Mutations in a nanobody designed against a polymerase beta nucleotidyltransferase domain protein

The starting design was a 118-residue nanobody (VHH), modelled with its CDR2 lying against a polymerase beta nucleotidyltransferase domain-containing protein from Candidatus Paceibacterota. No binding measurements were used here; every structure and outcome is a prediction.

Target sequence: MTDLNIITSDFKDSDVSFVGLFGSRASGVHTAGSDYDFLIEFEPDKKYTMLDLSNLKGRLEKRLGASVDLVTTNSIHPYMKKNILSNIQVLYDTRSRSSFS

Starting design: EVQLQASGGGLVQPGGSLRLSCAASGISVRSALMSWYRQAPGKQREVVATIFPTGFTLYQDSVEGRFTISRDMAKNTVYLQMNSLKPEDTAVYFCNAKAATAGGREYWGQGTQVTVSS

This is the structural model for those sequences.
């Protein structure tokens, strides 16, 4: 469960270019039933719908066995800021493969 | 090996400005999550500002509007422009990098002292 590489293909298949983990799972104070909180960004030129987000959330929940919250950089609520700043772990970034050896 | 070298600290009067620099090697500032942290005497280290690989920036409430994090890809350097400095900004400032590769490793620079004297 702690090896999140298994969900990388789900993000790639949905044209997500950046994933960060925050919340209790990033800080290490979680339980097995704790939510996964992901900060994501889609590829800049990609269109997506609320159904696309809901489908991605559902696939991730099925794979991870826990609730998933998906937050985009455009939807960060002020109450999330401190946790994101303090705890975020970068899981996946398509730019890292192309820009640094 | 990854190295982060922070510089630009100093003594400044309240209301003044400083620019901190964090020169990186062994890791690209384009593809890492880059942050500035600070630690005041007797306090826990706290995050001040973060710039995401996408270019999105996020700031601690106490510095928002006064501090600006930025990066120069050609120099592989991250900056923290600190304006309207207050005595409460006095701290050692640290540069931090989080990479998506190599097991999600985290790297720290040595600190640079910022002192805002009243």
């Amino acid at each position: 469960m702690t090896d999140l590489n298994i969900i990388t293909s789900d993000f790639k298949d949905s044209d997500v270019s950046f994933v960060g983990l925050f919340g209790s799972r990033a800080s290490g104070v979680h339980t097995a039933g704790s939510d996964y909180d992901f900060l994501i960004e889609f590829e800049p030129d990609k269109k997506y719908t609320m159904l696309d987000l809901s489908n991605l959330k559902g696939r991730l929940e099925k794979r991870l066995g826990a609730s998933v919250d998906l937050v985009t950089t455009n939807s960060i609520h002020p109450y999330m800021k401190k946790n994101i700043l303090s705890n975020i772990q970068v899981l996946y970034d398509t730019r890292s493969r192309s820009s640094f050896s | 090996e990854v190295q982060l070298q922070a510089s630009g600290g100093g003594l400044v009067q309240p209301g003044g400005s400083l620019r901190l620099s964090c020169a990186a090697s062994g890791i690209s500032v384009r593809s890492a999550l880059m942050s500035w942290y600070r630690q005041a005497p007797g306090k826990q280290r706290e995050v001040v500002a973060t710039i995401f690989p996408t270019g999105f920036t996020l700031y601690q409430d106490s510095v928002e509007g006064r501090f600006t994090i930025s990066r120069d890809m050609a120099k592989n350097t991250v900056y923290l422009q600190m304006n309207s400095l207050k005595p409460e900004d006095t701290a050692v400032y640290f540069c931090n990098a989080k990479a998506a590769t190599a097991g999600g490793r985290e790297y720290w620079g040595q600190g640079t002292q910022v002192t805002v004297s009243s």

Numbering is sequential along each chain and follows no antibody scheme; all mutations are in the binder. In CDR2, F52 and P53 covered target F18, T54 hydrogen-bonded to target E41, F56 lay on target T73 and I76, and L58 rested on the target helix bearing K81, I84 and L85. Framework residues D61 and E64 formed salt bridges with target K81. L33 in CDR1 and A100 in CDR3 met a target strand at V90. Each step mutated the running best and was compared with it.

Step 1 made T54S in CDR2, where threonine had both packed against and hydrogen-bonded to target E41. The variant ranked better and became the running best. Serine kept the hydrogen bond without the packing, suggesting that the hydroxyl was the useful part and the methyl group dispensable beside this carboxylate.

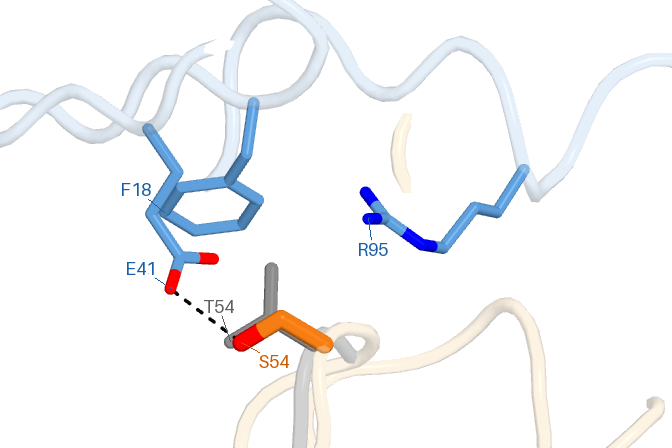
T54S near target F18, E41 and R95, with the old side chain gray, the new one orange and target residues blue. Only one of the repeated predictions is pictured each time, with dashes for its possible hydrogen bonds; some don't hold up in repeat predictions, and the text doesn't count them.

Step 2 combined F56Y/L58E in CDR2. F56 had contacted target T73 and I76, and L58 target I76, K81, I84 and L85. Predicted affinity decreased sharply, and the variant could not be placed reliably. A carboxylate on a largely hydrophobic helix face was a plausible cause, although the added tyrosine hydroxyl may have contributed.

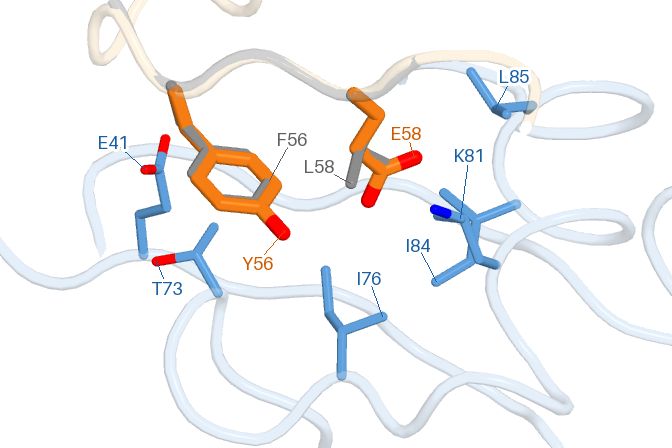
F56Y/L58E laid onto the earlier pose, with target T73, I76, K81, I84 and L85.

In step 3, L33A/F56W/K98G changed all three CDRs. L33 had packed against target I88 and V90, K98 had grazed the same pair, and F56 had covered target T73 and I76. The design ranked far worse, with no dependable binding geometry. Stripping side chains from the hydrophobic pair and enlarging the ring at 56 could each have spoiled the fit.

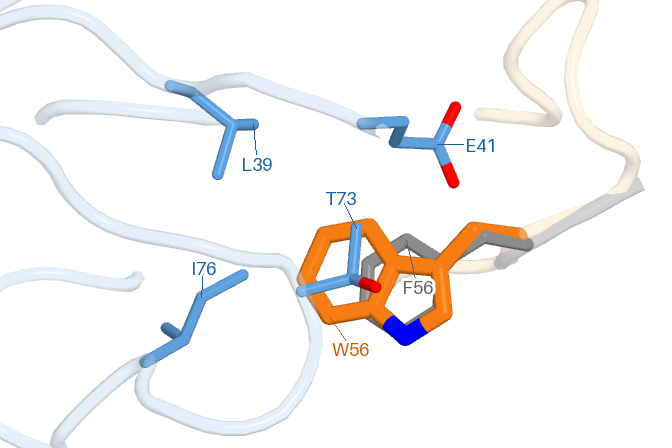
F56W laid onto the earlier pose, with target L39, E41, T73 and I76.

S54R/L58G, in step 4, replaced the serine bonded to target E41 and the leucine on the target helix. Predicted affinity fell steeply, and the binder's position became uncertain. Arginine could in principle pair with glutamate but may have been too long here, while glycine left no side chain to cover the helix.

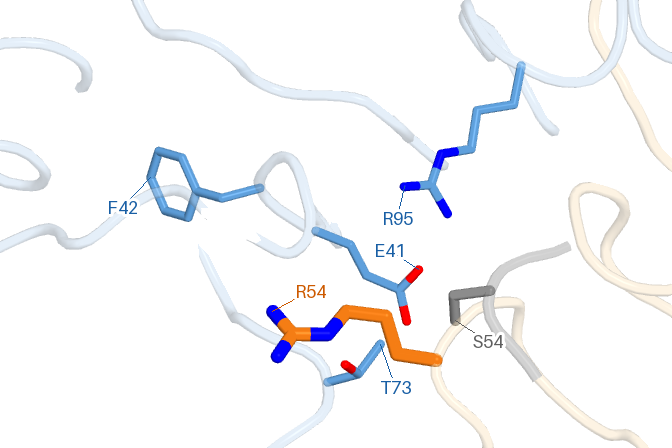
S54R with target E41, F42, T73 and R95.

Step 5 introduced Y59L/K98M. Y59 in CDR2 had made a backbone hydrogen bond to target K81, and K98 had lightly touched target I88 and V90. This pair ranked far worse and gave no trustworthy complex. The contacts did not explain why, since leucine retains the backbone groups and the lysine contact was marginal.

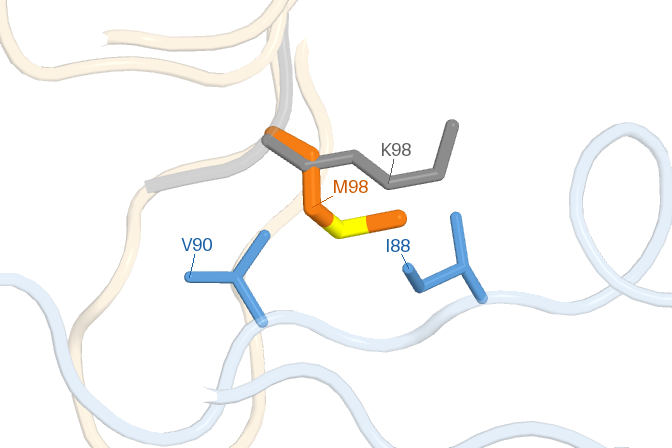
K98M laid onto the earlier pose, with target I88 and V90.

Step 6 tested L33R/F52N/S54D. L33 had lain against target I88 and V90, F52 against target F18, L39 and I88, and S54 had bonded to target E41. A large decrease in predicted affinity followed, and no convincing pose emerged. Polar groups now faced a hydrophobic patch and an acid faced an acid, either of which could have been costly.

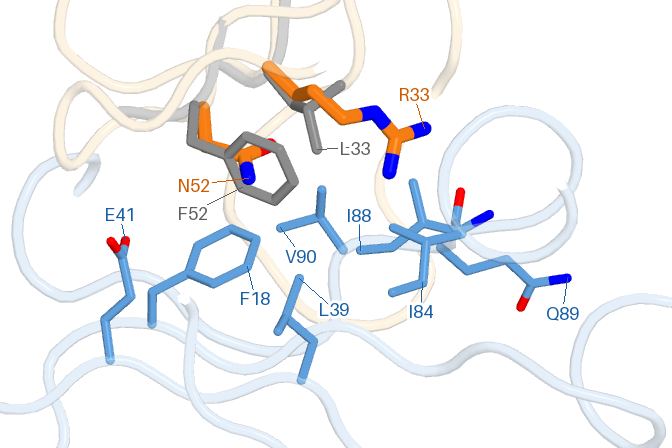
L33R/F52N laid onto the earlier pose, with target F18, L39, E41, I88 and V90.

In step 7, S31G/P53R removed a CDR1 contact with target S96 and the proline lying on target F18 and D93. The variant ranked worse. The binder shifted, with R53 forming a salt bridge to target D69 and a hydrogen bond to the target L70 backbone. G31 had no stable partner, and the Y59 bond to target K81 disappeared. The new polar contacts apparently did not repay the displacement.

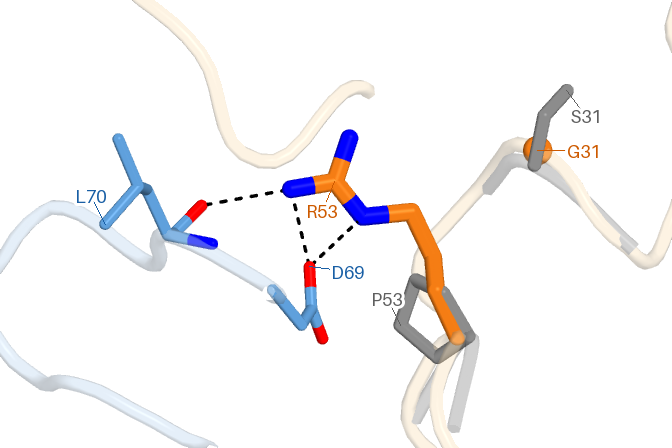
S31G/P53R with target D69 and L70, the old binder laid onto the new pose.

Step 8 made G103T at a CDR3 position with no persistent target contact. Predicted affinity was essentially unchanged, and the mutation was not kept. Threonine also stayed clear of the target, consistent with a position outside the interface.

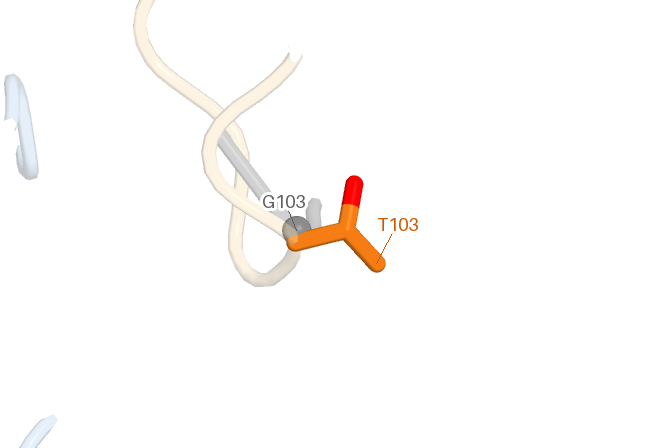
G103T, with no target residue close enough to be drawn.

Step 9 brought in A32F/A99G/A100L. A32 in CDR1 had lacked a regular partner; in CDR3, A99 had brushed target V90 and A100 had contacted target V90, Y92 and D93. Predicted affinity increased, and all three mutations were carried forward. F32 reached target S96, G99 remained marginal, and L100 packed against target V90 and Y92. L33 also gained target F18, and S54 added a backbone hydrogen bond to target E41. Fuller nonpolar coverage may explain the gain, though no mutation could be credited individually.

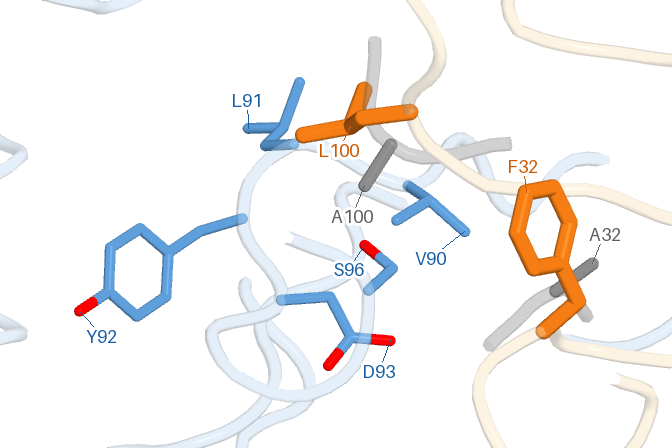
A32F/A100L with target V90, L91, Y92, D93 and S96.

G99S/L100V/R105K followed in step 10, all in CDR3. L100 had covered target V90 and Y92, while G99 had skimmed target V90 and R105 target V90 and L91. The result ranked worse. V100 touched target V90 and S96 but missed Y92, and S99 and K105 made no lasting contact. F32 lost target S96, and L33 lost target F18 and I88, suggesting a wider loosening of the packing.

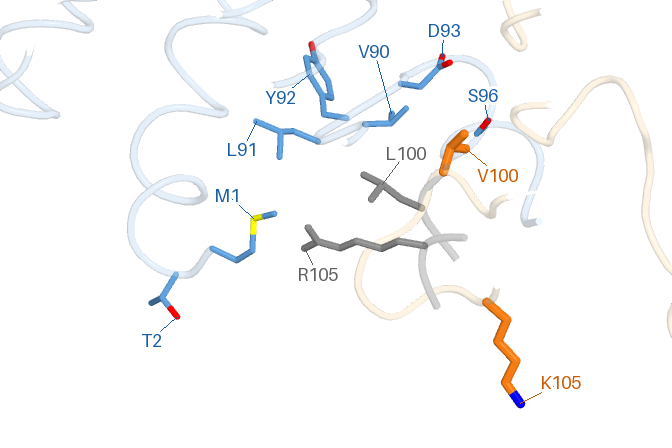
L100V/R105K with target V90, L91, Y92, D93 and S96.

Step 11 made the single mutation L58R, replacing the leucine against target I76, K81, I84 and L85. Predicted affinity dropped heavily, and the model did not settle on a pose. This change alone was enough, probably because a long cation suited neither the hydrophobic surface nor the neighboring target K81.

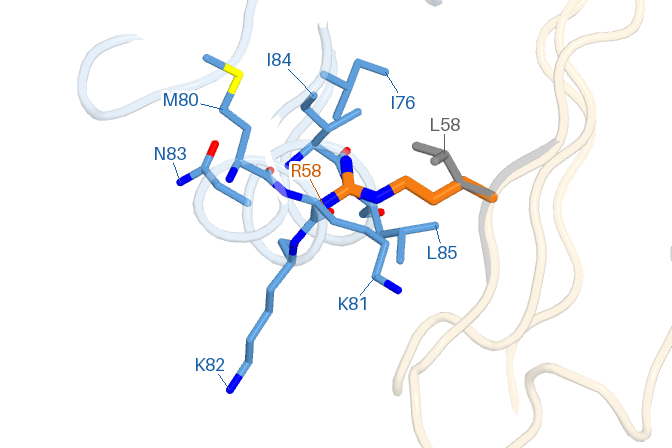
L58R laid onto the earlier pose, with target I76, K81, I84 and L85.

Step 12 applied I27L/K98R/G99K to residues with only glancing contacts: I27 in CDR1 with target F100, K98 with target I88 and V90, and G99 with target V90. The design ranked far worse, and its placement was unreliable. Such light contacts explained little, although bulky charged groups at the base of CDR3 might have disturbed the loop.

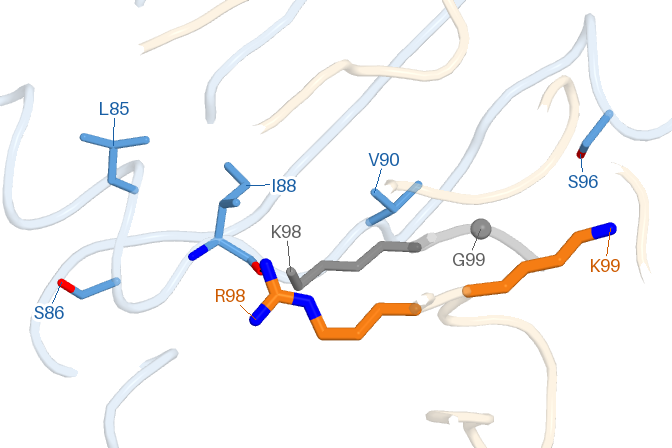
K98R/G99K with target L85, S86, I88, V90 and S96.

In step 13, F56L replaced the ring that spanned target T73 and I76. Predicted affinity decreased. Leucine retained target T73 but lost I76, and a new contact between L100 and target L91 did not make up for it. Phenylalanine's size and shape seemed to matter beyond its hydrophobicity.

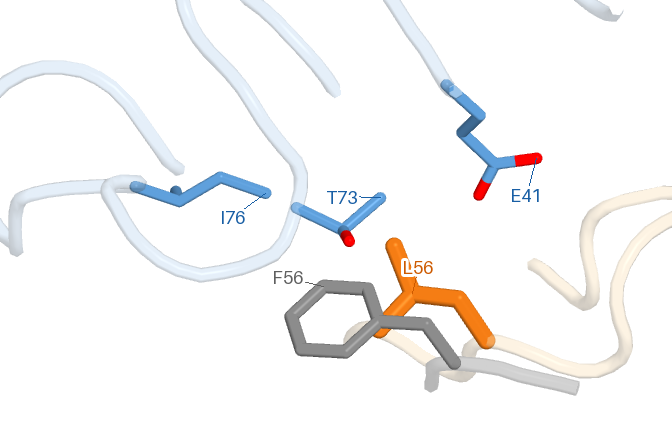
F56L with target E41, T73 and I76.

Step 14 paired S28I/L100D. S28 in CDR1 had just reached target F100, and L100 had rested on target V90 and Y92. The variant ranked about level with the running best and was not adopted. I28 had no consistent contact, and D100 only grazed target V90, L91 and S96. The F32 contact with target S96 and the S54 backbone bond were lost. However, K98 packed against target V90 and T101 hydrogen-bonded to that residue's backbone, which may have offset the losses.

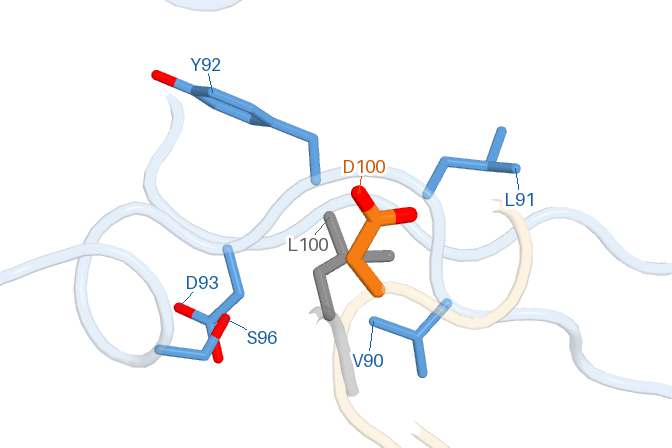
L100D with target V90, L91, Y92, D93 and S96.

Step 15 examined S54D alone, at the serine whose side chain and backbone both bonded to target E41. Predicted affinity decreased greatly, with no well-defined complex. Repulsion between adjacent carboxylates was the likely reason, and this mutation could by itself have accounted for step 6.

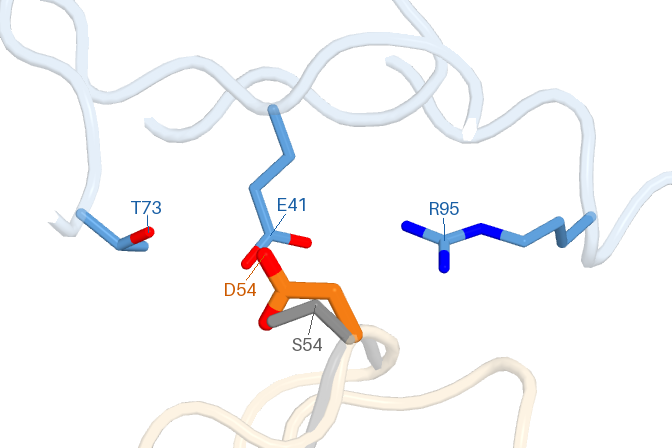
S54D laid onto the earlier pose, with target E41, T73 and R95.

Step 16 made S54D/Y59K, altering the residues hydrogen-bonded to target E41 and K81, respectively. The variant ranked far worse, and its docking remained unresolved. Lysine evidently did not rescue the aspartate, and its own effect could not be judged.

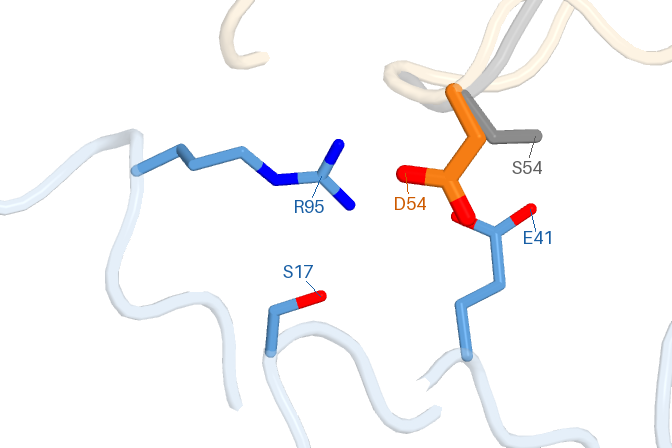
S54D laid onto the earlier pose, with target S17, E41 and R95.

In step 17, T101A/A102S changed two CDR3 residues that had no sustained target contact. The design ranked better and became the running best. A101 formed a backbone-to-backbone hydrogen bond with target V90, and L100 extended to target L91, while S102 stayed free. The F32 contact with target S96 and the S54 backbone bond lapsed. The loop may have settled more closely along the strand, though threonine had made the same backbone bond in step 14, so alanine was not required for it.

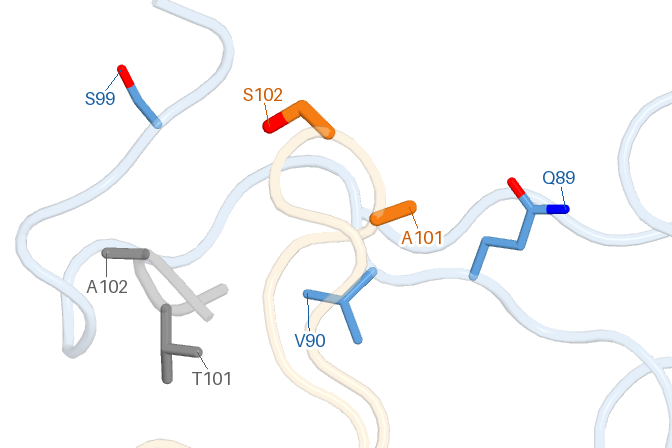
T101A/A102S with target Q89, V90 and S99, the old binder laid onto the new pose.

Step 18 tried P53L/S54H/L100A. P53 had contacted target F18 and D93, S54 target E41, and L100 target V90, L91 and Y92. Predicted affinity fell substantially. L53 kept the proline's partners, and H54 hydrogen-bonded to target S17, E41 and R95, but A100 held only target V90. F52 lost target I88, and Y59 lost its bond to target K81. The larger residues may have pushed CDR2 out of place while CDR3 gave up packing.

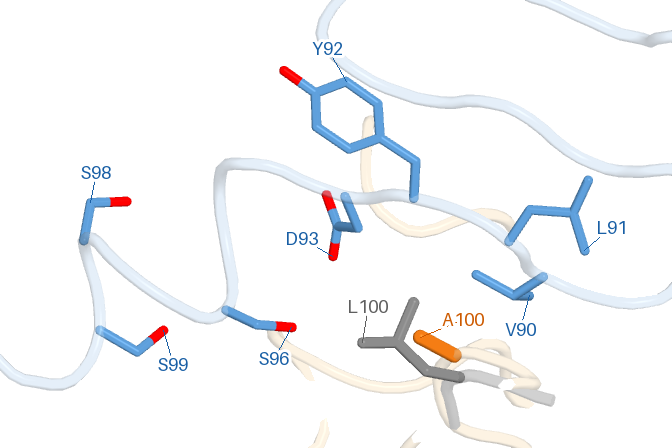
L100A with target V90, L91, Y92, D93 and S96.

Step 19 combined R30K/L58V/K98R. R30 in CDR1 had brushed target R95, K98 had grazed target I88 and V90, and L58 had sat on target K81, I84 and L85. The variant ranked far worse. It adopted a different pose, with V58 against target M80, N83 and I84, R98 bonded to the target S75 backbone, and K30 unengaged. Valine may have been too short to hold the original position, although K98R was also shared with step 12.

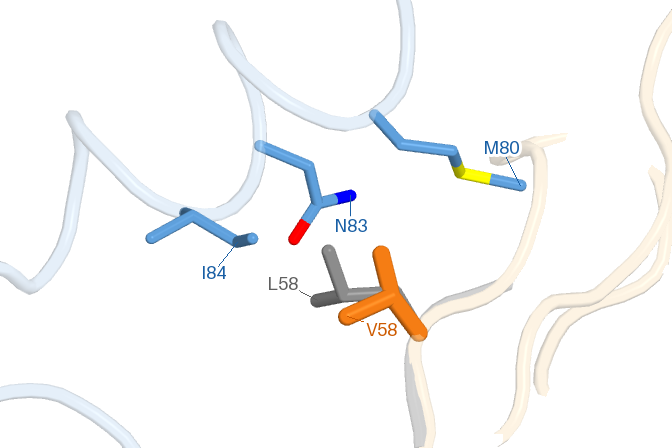
L58V with target M80, N83 and I84, the old binder laid onto the new pose.

The best design overall came from step 17 and carried A32F/T54S/A99G/A100L/T101A/A102S. It ranked far better than the start, with moderate confidence in its predicted interface.

Final design: EVQLQASGGGLVQPGGSLRLSCAASGISVRSFLMSWYRQAPGKQREVVATIFPSGFTLYQDSVEGRFTISRDMAKNTVYLQMNSLKPEDTAVYFCNAKGLASGGREYWGQGTQVTVSS

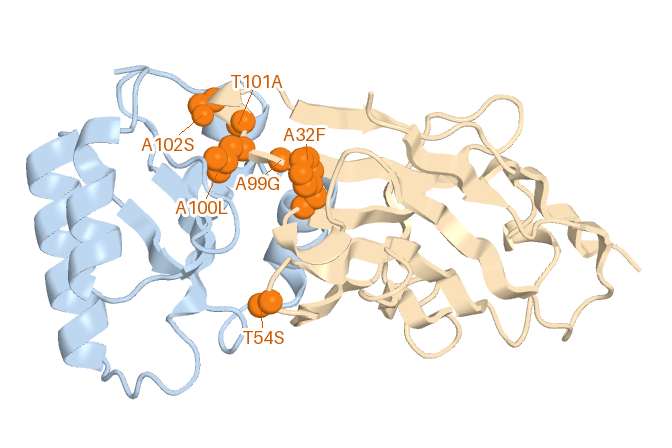
The final complex, with the target pale blue, the binder pale orange and side chains that differ from the start as orange spheres.

For this target, the predictions favored a largely hydrophobic CDR2 face: F52 on target F18, L39 and I88, a compact P53 beside it, phenylalanine at 56 across target T73 and I76, and leucine at 58 on target K81, I84 and L85. Position 54 was best served by a small hydroxyl side chain facing target E41. The acidic D61 and E64, never varied, joined the Y59 backbone in holding target K81. Along the target strand from V90 to Y92, the favored arrangement was L33 and L100 for packing, with the backbone of residue 101 bonded to target V90. Leucine at 100 was not indispensable, since an aspartate variant with other contacts ranked level.

The clearest changes to avoid, each tested alone, were aspartate at 54, arginine at 58 and leucine at 56. Bulky residues at 53 or 54, other replacements at 56 or 58, and changes at 33, 52, 59 or 98 appeared only in lower-ranking combinations, so the predictions argued against them less firmly. Added salt bridges and hydrogen bonds were not favored when they came at the cost of the original pose and its hydrophobic packing.